# Tuning a minibinder against a PIN domain

The target is a PIN domain-containing protein from Actinomycetes, and the sequence here may be just one domain of it.

Target sequence: MARRKLSHEGTLVLDSEGLSKLLADDEQVVALVAEARSRGMEVMISALTIIEAVHVRTNKSRLNWVLSGLRVVPVGDEEARAASKLLMDAGLHGHKYAIDAAVAEAALRQHRPVVMLTSDIDDMVKLCGDRVRLVAV

The site combines a helix face with neighbouring strands and loops. Hydrophobic target residues such as L32, A36, M41, V115 and V135 lie among charged ones, including E35, R39, D130 and R133.

Starting 67-residue minibinder: VTANELRAIRIVFALLHMDPEDVDEEEAARRARELMEAESDPEARAFIRFLFEQFARWLRRARARSR

Folding the sequences together gives this model.
Amino acid sequence: MARRKLSHEGTLVLDSEGLSKLLADDEQVVALVAEARSRGMEVMISALTIIEAVHVRTNKSRLNWVLSGLRVVPVGDEEARAASKLLMDAGLHGHKYAIDAAVAEAALRQHRPVVMLTSDIDDMVKLCGDRVRLVAV
Amino acid sequence: VTANELRAIRIVFALLHMDPEDVDEEEAARRARELMEAESDPEARAFIRFLFEQFARWLRRARARSR
Repeated sequence: MARRKLSHEGTLVLDSEGLSKLLADDEQVVALVAEARSRGMEVMISALTIIEAVHVRTNKSRLNWVLSGLRVVPVGDEEARAASKLLMDAGLHGHKYAIDAAVAEAALRQHRPVVMLTSDIDDMVKLCGDRVRLVAV
Repeated sequence: VTANELRAIRIVFALLHMDPEDVDEEEAARRARELMEAESDPEARAFIRFLFEQFARWLRRARARSR
């Protein structure tokens, strides 16, 4: 199918915990993703989330299948500079929070409303403020 | 996932698509209580409660910043 998808209903963003739970077929995360899709929301991750969510026991076929259903947003120089500014404004160290900042930066650029599935509400509030709706998973 | 969890997810996504100033917080809390009272599974009830609590927390922050 060659039809271009137009999202007018917003964006669902998964951080690494959201992606990990989707990979593990967690019923609540699967239901959240399914609801977002049924409303016409685009479901996305930062490309860096892939790096953080993978571990030695990750099933590669499952990962590829799940990723094929997600928009994977790249992180280039411009995005990295924007993410570094978020860290500086929040007083957070890049060595510990670099991937959170990349996810937050990507989320802040998406069509609103933006909903993020994250395990770290407190840090994401510091990075995204109230412009991204945070759901702990 | 129970039927009440699915209902809770649907309601919260609908609320998340509204302008924060238009949300009736008392009605949202009433709906959350109804779903929790109808739910016999304690883990599902906890998820419903958690989902609506996170929405309410976000809503209050959004309203406070618009002032």

The binder's helix 1 lays I9 and F13 against the target helix, while L16 reaches the strands. Its helix 3 adds contacts running from F47 to R65. Each variant is made from the running best, initially this design, and compared with it. All structures and binding outcomes here are predictions, with nothing measured.

## 1. H17E

H17E makes the modelled interaction weaker. In helix 1, the binder's H17 hydrogen-bonds to the backbone of target E9 and rests against E9, R39, M41 and P113. With glutamate, the binder cannot be placed reliably. Losing the ring's fit and bringing a negative charge near E9 may both contribute.

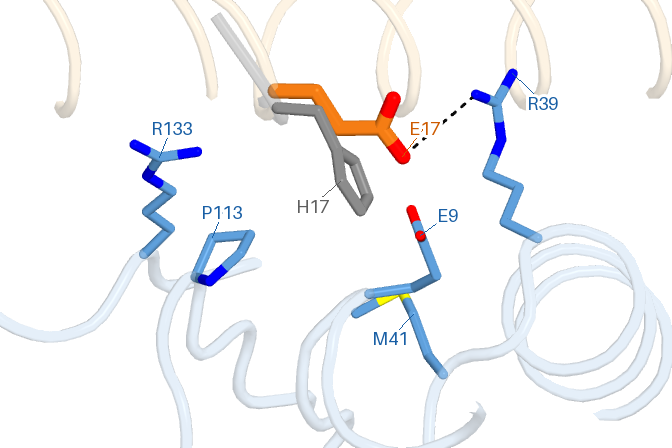
H17E beside target E9, R39, M41 and P113, with the old side chain gray, the new one orange and target residues blue. Each close-up shows one of several predicted models, with close polar atoms joined by dashes; only those that persist from model to model count as bonds in the text.

## 2. F13W

With F13W, the modelled interaction gets much weaker. Binder F13 nestles among target L32, E35, A36, R39 and M41. Tryptophan is also aromatic, but it yields no dependable binding arrangement, perhaps because its double ring is the wrong shape for this space.

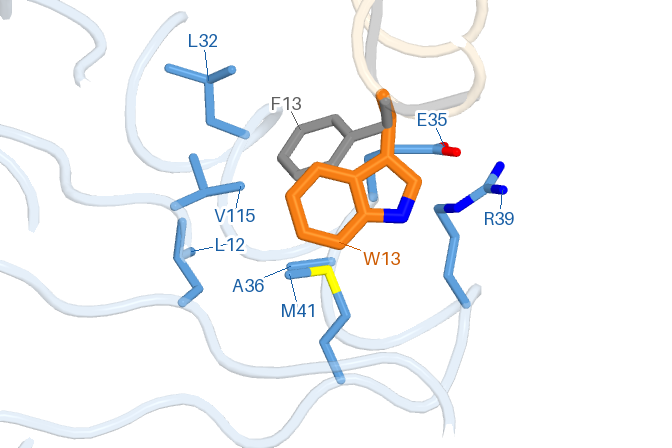
F13W laid onto the earlier design's pose, among target L32, E35, A36, R39 and M41.

## 3. H17W

H17W weakens the modelled interaction. A larger ring could in principle cover more of target M41 and P113, yet the binder's position becomes uncertain. Taken with H17E, this suggests that the spot suits histidine's compact ring and hydrogen-bonding geometry.

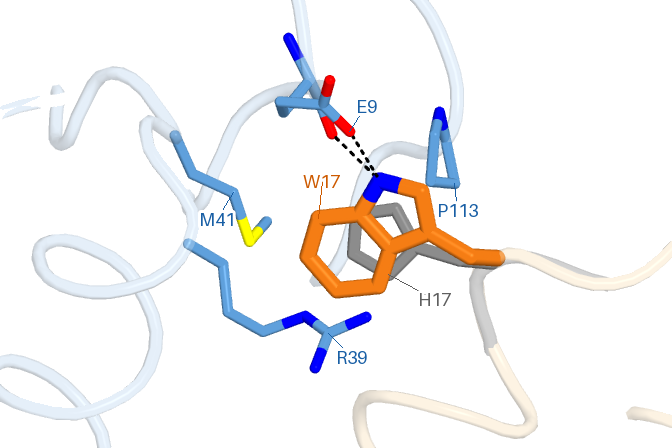
H17W with target E9, R39, M41 and P113.

## 4. F47N/Q54M

The modelled interaction is far weaker after F47N/Q54M, both in helix 3. Binder F47 leans on target Q28, while Q54 only grazes I121, L134 and A136. Removing the aromatic surface is a plausible cause, but with paired mutations and no reliable complex, neither can be singled out.

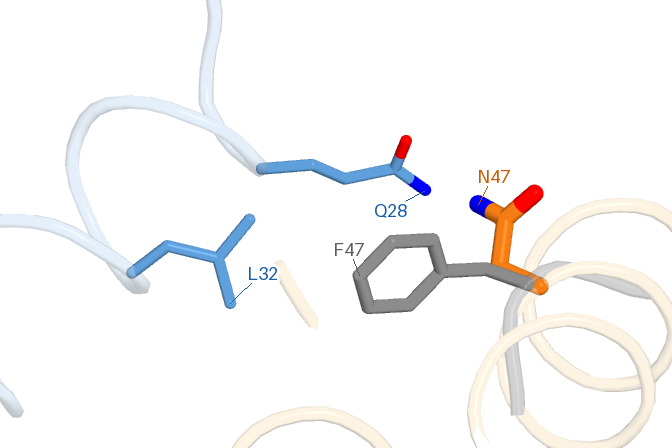
F47N overlaid on the earlier pose, near target Q28 and L32.

## 5. L51K/R65K

L51K/R65K leaves the modelled interaction much weaker. In helix 3, L51 brushes target V135 and R65 forms a salt bridge with target D130. Lysine keeps the charge at 65 but introduces one beside a hydrophobic surface at 51. That may be costly, though the new contacts are unresolved.

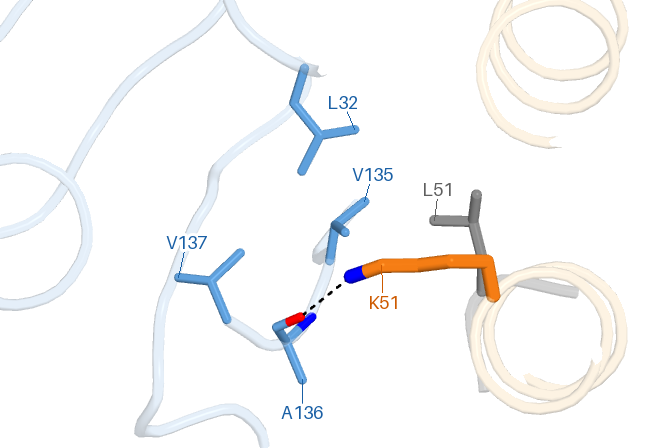
L51K with target L32, V135, A136 and V137.

## 6. A14Y/M18E

Combining A14Y and M18E sharply weakens the modelled interaction. Binder A14, in helix 1, scarcely reaches target R39, and M18, in the following loop, scarcely reaches R133. Such faint contacts do not explain the loss, and the variant offers no trustworthy structure to inspect.

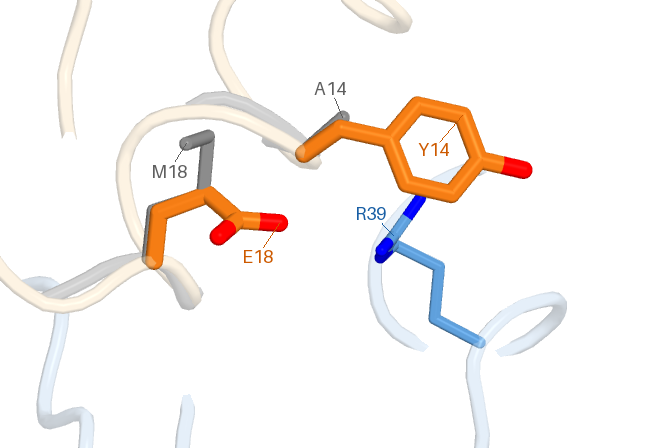
A14Y/M18E superimposed on the earlier pose, with target R39.

## 7. F13L/R57F

For F13L/R57F, the modelled interaction is much weaker. Leucine removes the binder ring lying against target L32 and M41, while phenylalanine cannot keep the salt bridge from helix 3's R57 to target D122. Either could explain why the binder no longer docks convincingly.

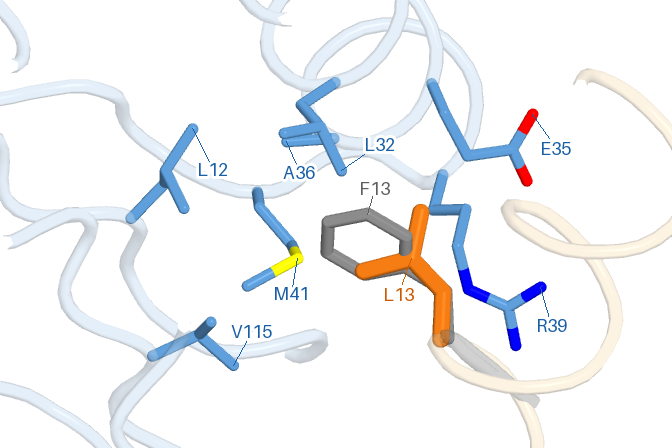
F13L laid onto the earlier pose, among target L12, L32, A36 and M41.

## 8. F13Y/H17Y

F13Y/H17Y greatly weakens the modelled interaction. One tyrosine adds a hydroxyl to the largely hydrophobic surroundings of binder F13, and the other replaces the histidine that bonds to target E9's backbone. Both may fit poorly, but the placement is too uncertain to tell.

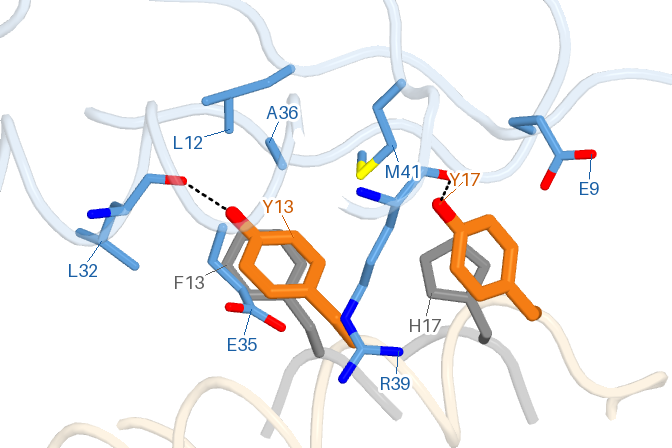
F13Y/H17Y with target E9, L32, A36, R39 and M41.

## 9. L6F/R10N

The modelled interaction gets far weaker with L6F/R10N. In helix 1, L6 lightly touches target A31, and R10 forms a salt bridge with target E35. No clear binding mode emerges. Extra bulk at 6 or the shorter, neutral side chain at 10 could be responsible.

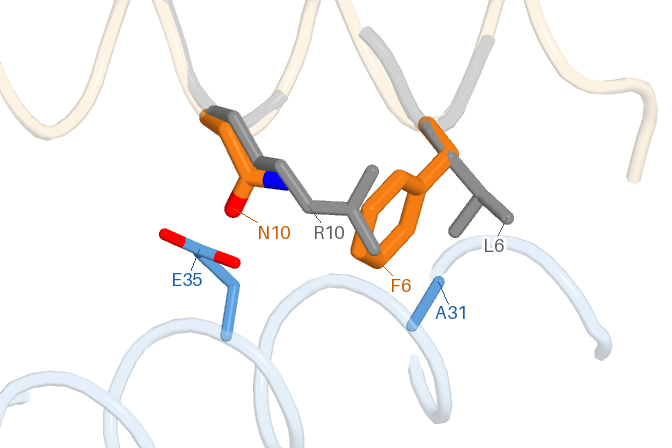
L6F/R10N overlaid on the earlier pose, beside target A31 and E35.

## 10. L16F

L16F makes the modelled interaction much stronger. Binder L16, in helix 1, contacts target V115 and R133 and hydrogen-bonds to R133 through its own backbone. Phenylalanine keeps all of this and also reaches V135, so its broad ring probably covers the hydrophobic strand surface more fully.

The gain comes even though binder R10 loses its salt bridge with target E35. L16F is carried forward as the running best.

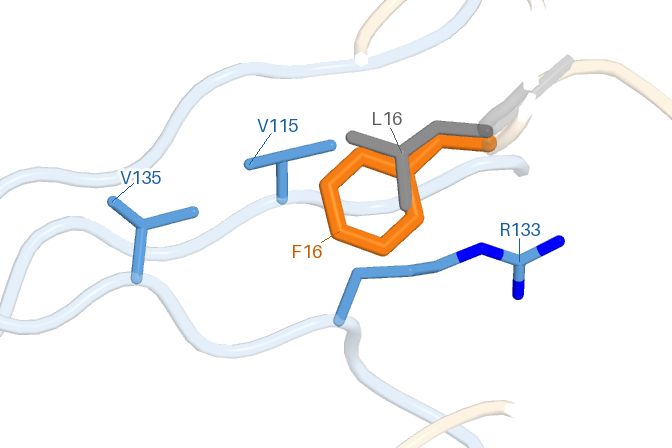
L16F against target V115, R133 and V135.

## 11. F13W/A14G

Adding F13W/A14G makes the modelled interaction much weaker. Trimming binder A14, near target R39, does not rescue the tryptophan, and the docking is again unreliable. The large ring may still fit badly, and glycine tends to destabilize helices.

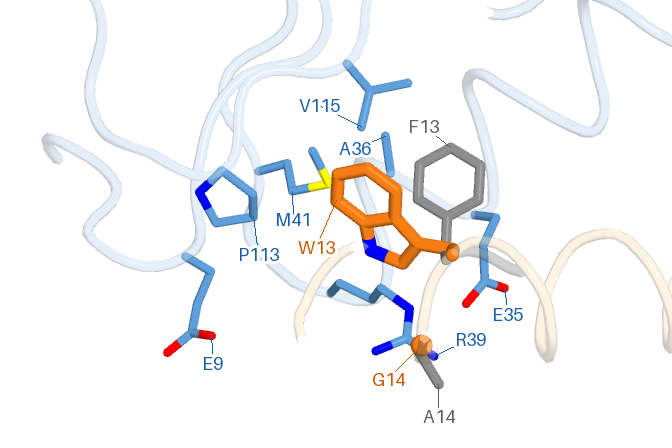
F13W/A14G superimposed on the earlier pose, with target E35, A36, R39 and M41.

## 12. I9R

With I9R, the modelled interaction weakens sharply. Binder I9 sits against target A31, L32 and E35. Arginine might conceivably pair with E35, but no credible complex results. A long, charged side chain probably suits the nonpolar A31 and L32 patch poorly.

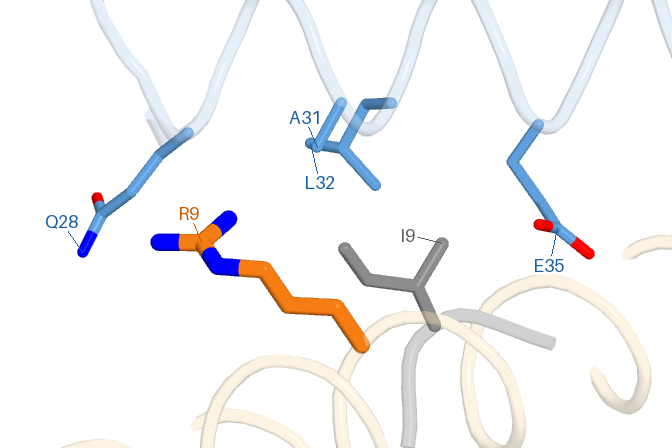
I9R beside target Q28, A31, L32 and E35.

## 13. F13L

F13L alone gives a much weaker modelled interaction. Leucine is hydrophobic but smaller, and it lacks the flat ring that lies between target L32, A36 and M41. Since both leucine and tryptophan leave the binder without a settled position, shape appears to matter here.

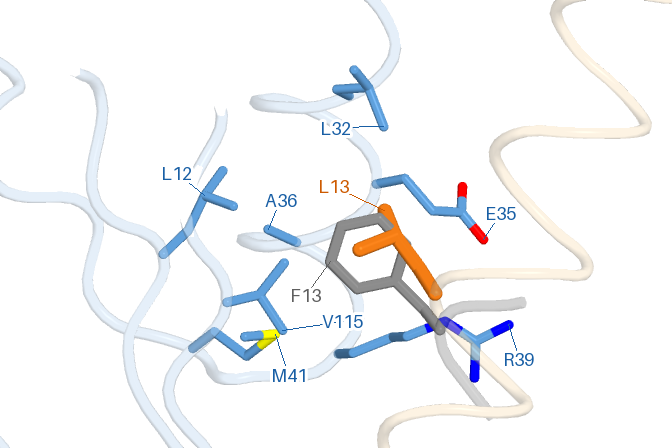
F13L among target L12, L32, A36, R39 and M41.

## 14. I9L/R65K

I9L/R65K makes the modelled interaction far weaker, although both mutations are conservative. Leucine shifts the branch point of the side chain facing target A31 and L32, and lysine changes the charged group facing D130. With no reliable structure, their effects cannot be separated.

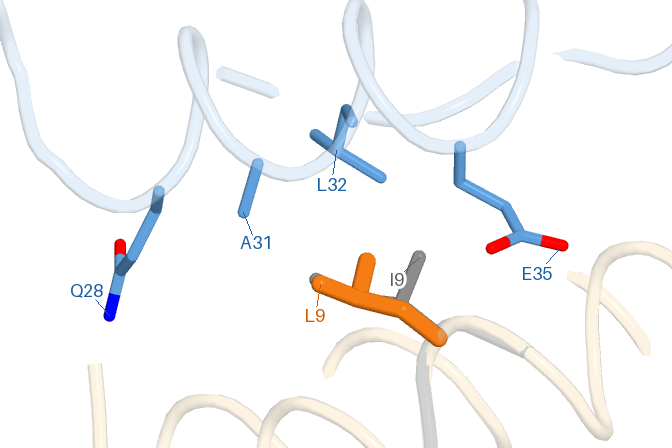
I9L laid onto the earlier pose, near target Q28, A31, L32 and E35.

## 15. F50L/R65S

With F50L/R65S, the modelled interaction gets stronger. In helix 3, L50 keeps the contact F50 had with target A136. S65 hydrogen-bonds to target D130, replacing arginine's packing and salt bridge. Smaller side chains seem sufficient at both spots, though neither mutation can claim the gain alone. Both join L16F in the running best.

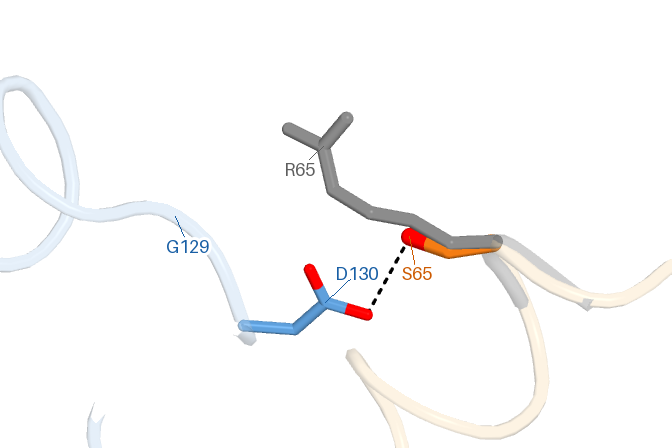
R65S beside target G129 and D130.

## 16. I9N/A14E

The modelled interaction becomes much weaker with I9N/A14E. Asparagine puts a polar amide where binder I9 meets target A31 and L32. Glutamate at 14 could in theory attract target R39, but the binder's placement is doubtful. Lost hydrophobic packing would fit the I9R result, though A14E may contribute.

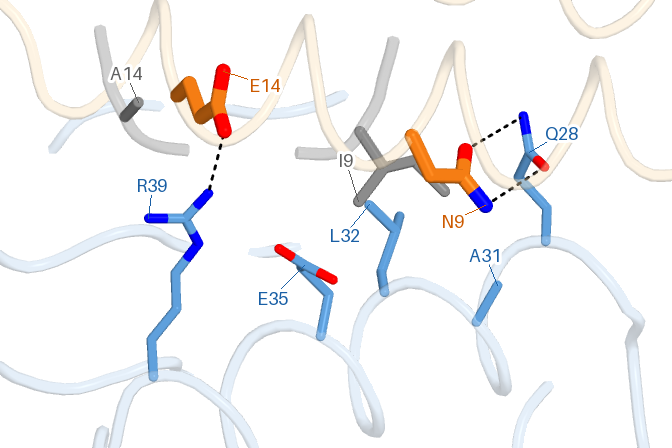
I9N/A14E with target A31, L32, E35 and R39.

## 17. R10L/A14E

R10L/A14E greatly weakens the modelled interaction. In the running best, binder R10 lies against target E35, and its backbone hydrogen-bonds to target R39. Together, the mutations make helix 1 more negative near E35. Repulsion is one possible reason, but the variant's contacts cannot be established.

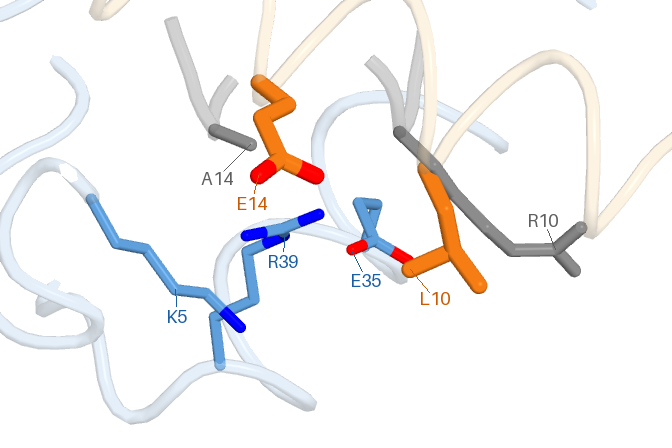
R10L/A14E with target K5, E35 and R39.

## 18. F16E/H17E

After F16E/H17E, the modelled interaction is much weaker. Binder F16 covers target V115, R133 and V135, while H17 meets M41, P113 and the backbone of E9. The glutamates give no convincing complex, probably because carboxylates are poor substitutes for rings on these largely nonpolar surfaces.

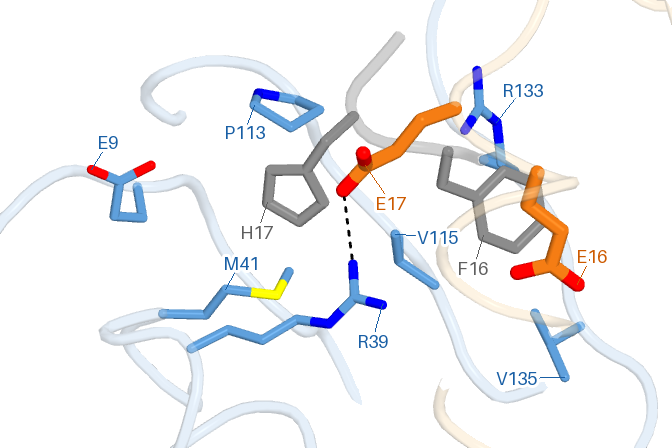
F16E/H17E with target E9, M41, P113, V115, R133 and V135.

## The final design

The best design overall is L16F/F50L/R65S. Its modelled interaction is much stronger than the starting design's, and its interface is predicted with confidence.

Final sequence: VTANELRAIRIVFALFHMDPEDVDEEEAARRARELMEAESDPEARAFIRLLFEQFARWLRRARASSR

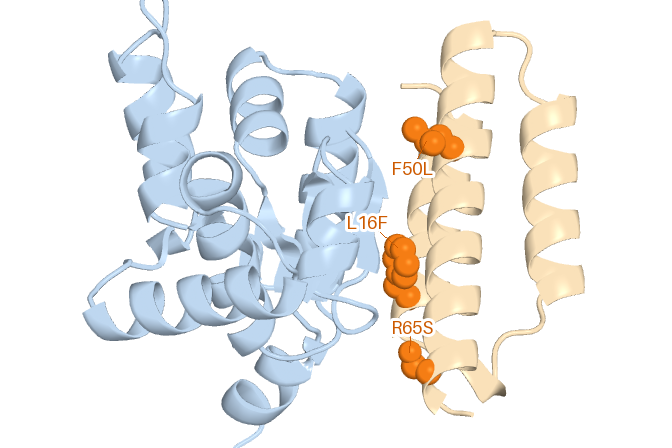
The final complex, with the target pale blue, the binder pale orange and side chains that differ from the start as orange spheres.

## What this target wants from a binder

The predictions favor a closely fitted, mostly hydrophobic face on the binder's helix 1. That means isoleucine at 9 against target A31 and L32, phenylalanine at 13 among L12, L32, A36 and M41, and phenylalanine at 16 across V115, R133 and V135. At 17, they favor histidine, a compact ring that hydrogen-bonds to the backbone of target E9.

On helix 3, the favored design pairs leucine at 50, against target A136, with a small hydrogen-bonding serine at 65, beside target D130. It also keeps binder F47, L51, Q54, W58 and R61 in contact, though none is tested alone. The starting salt bridges from binder positions 10 and 65 appear dispensable.

The predictions argue against resizing F13, replacing H17 with an acidic or bulky residue, and putting charge on the hydrophobic contacts, especially at 9. Extra bulk is favored at 16, where a ring reaches more of the target's strand surface while preserving that position's existing contacts.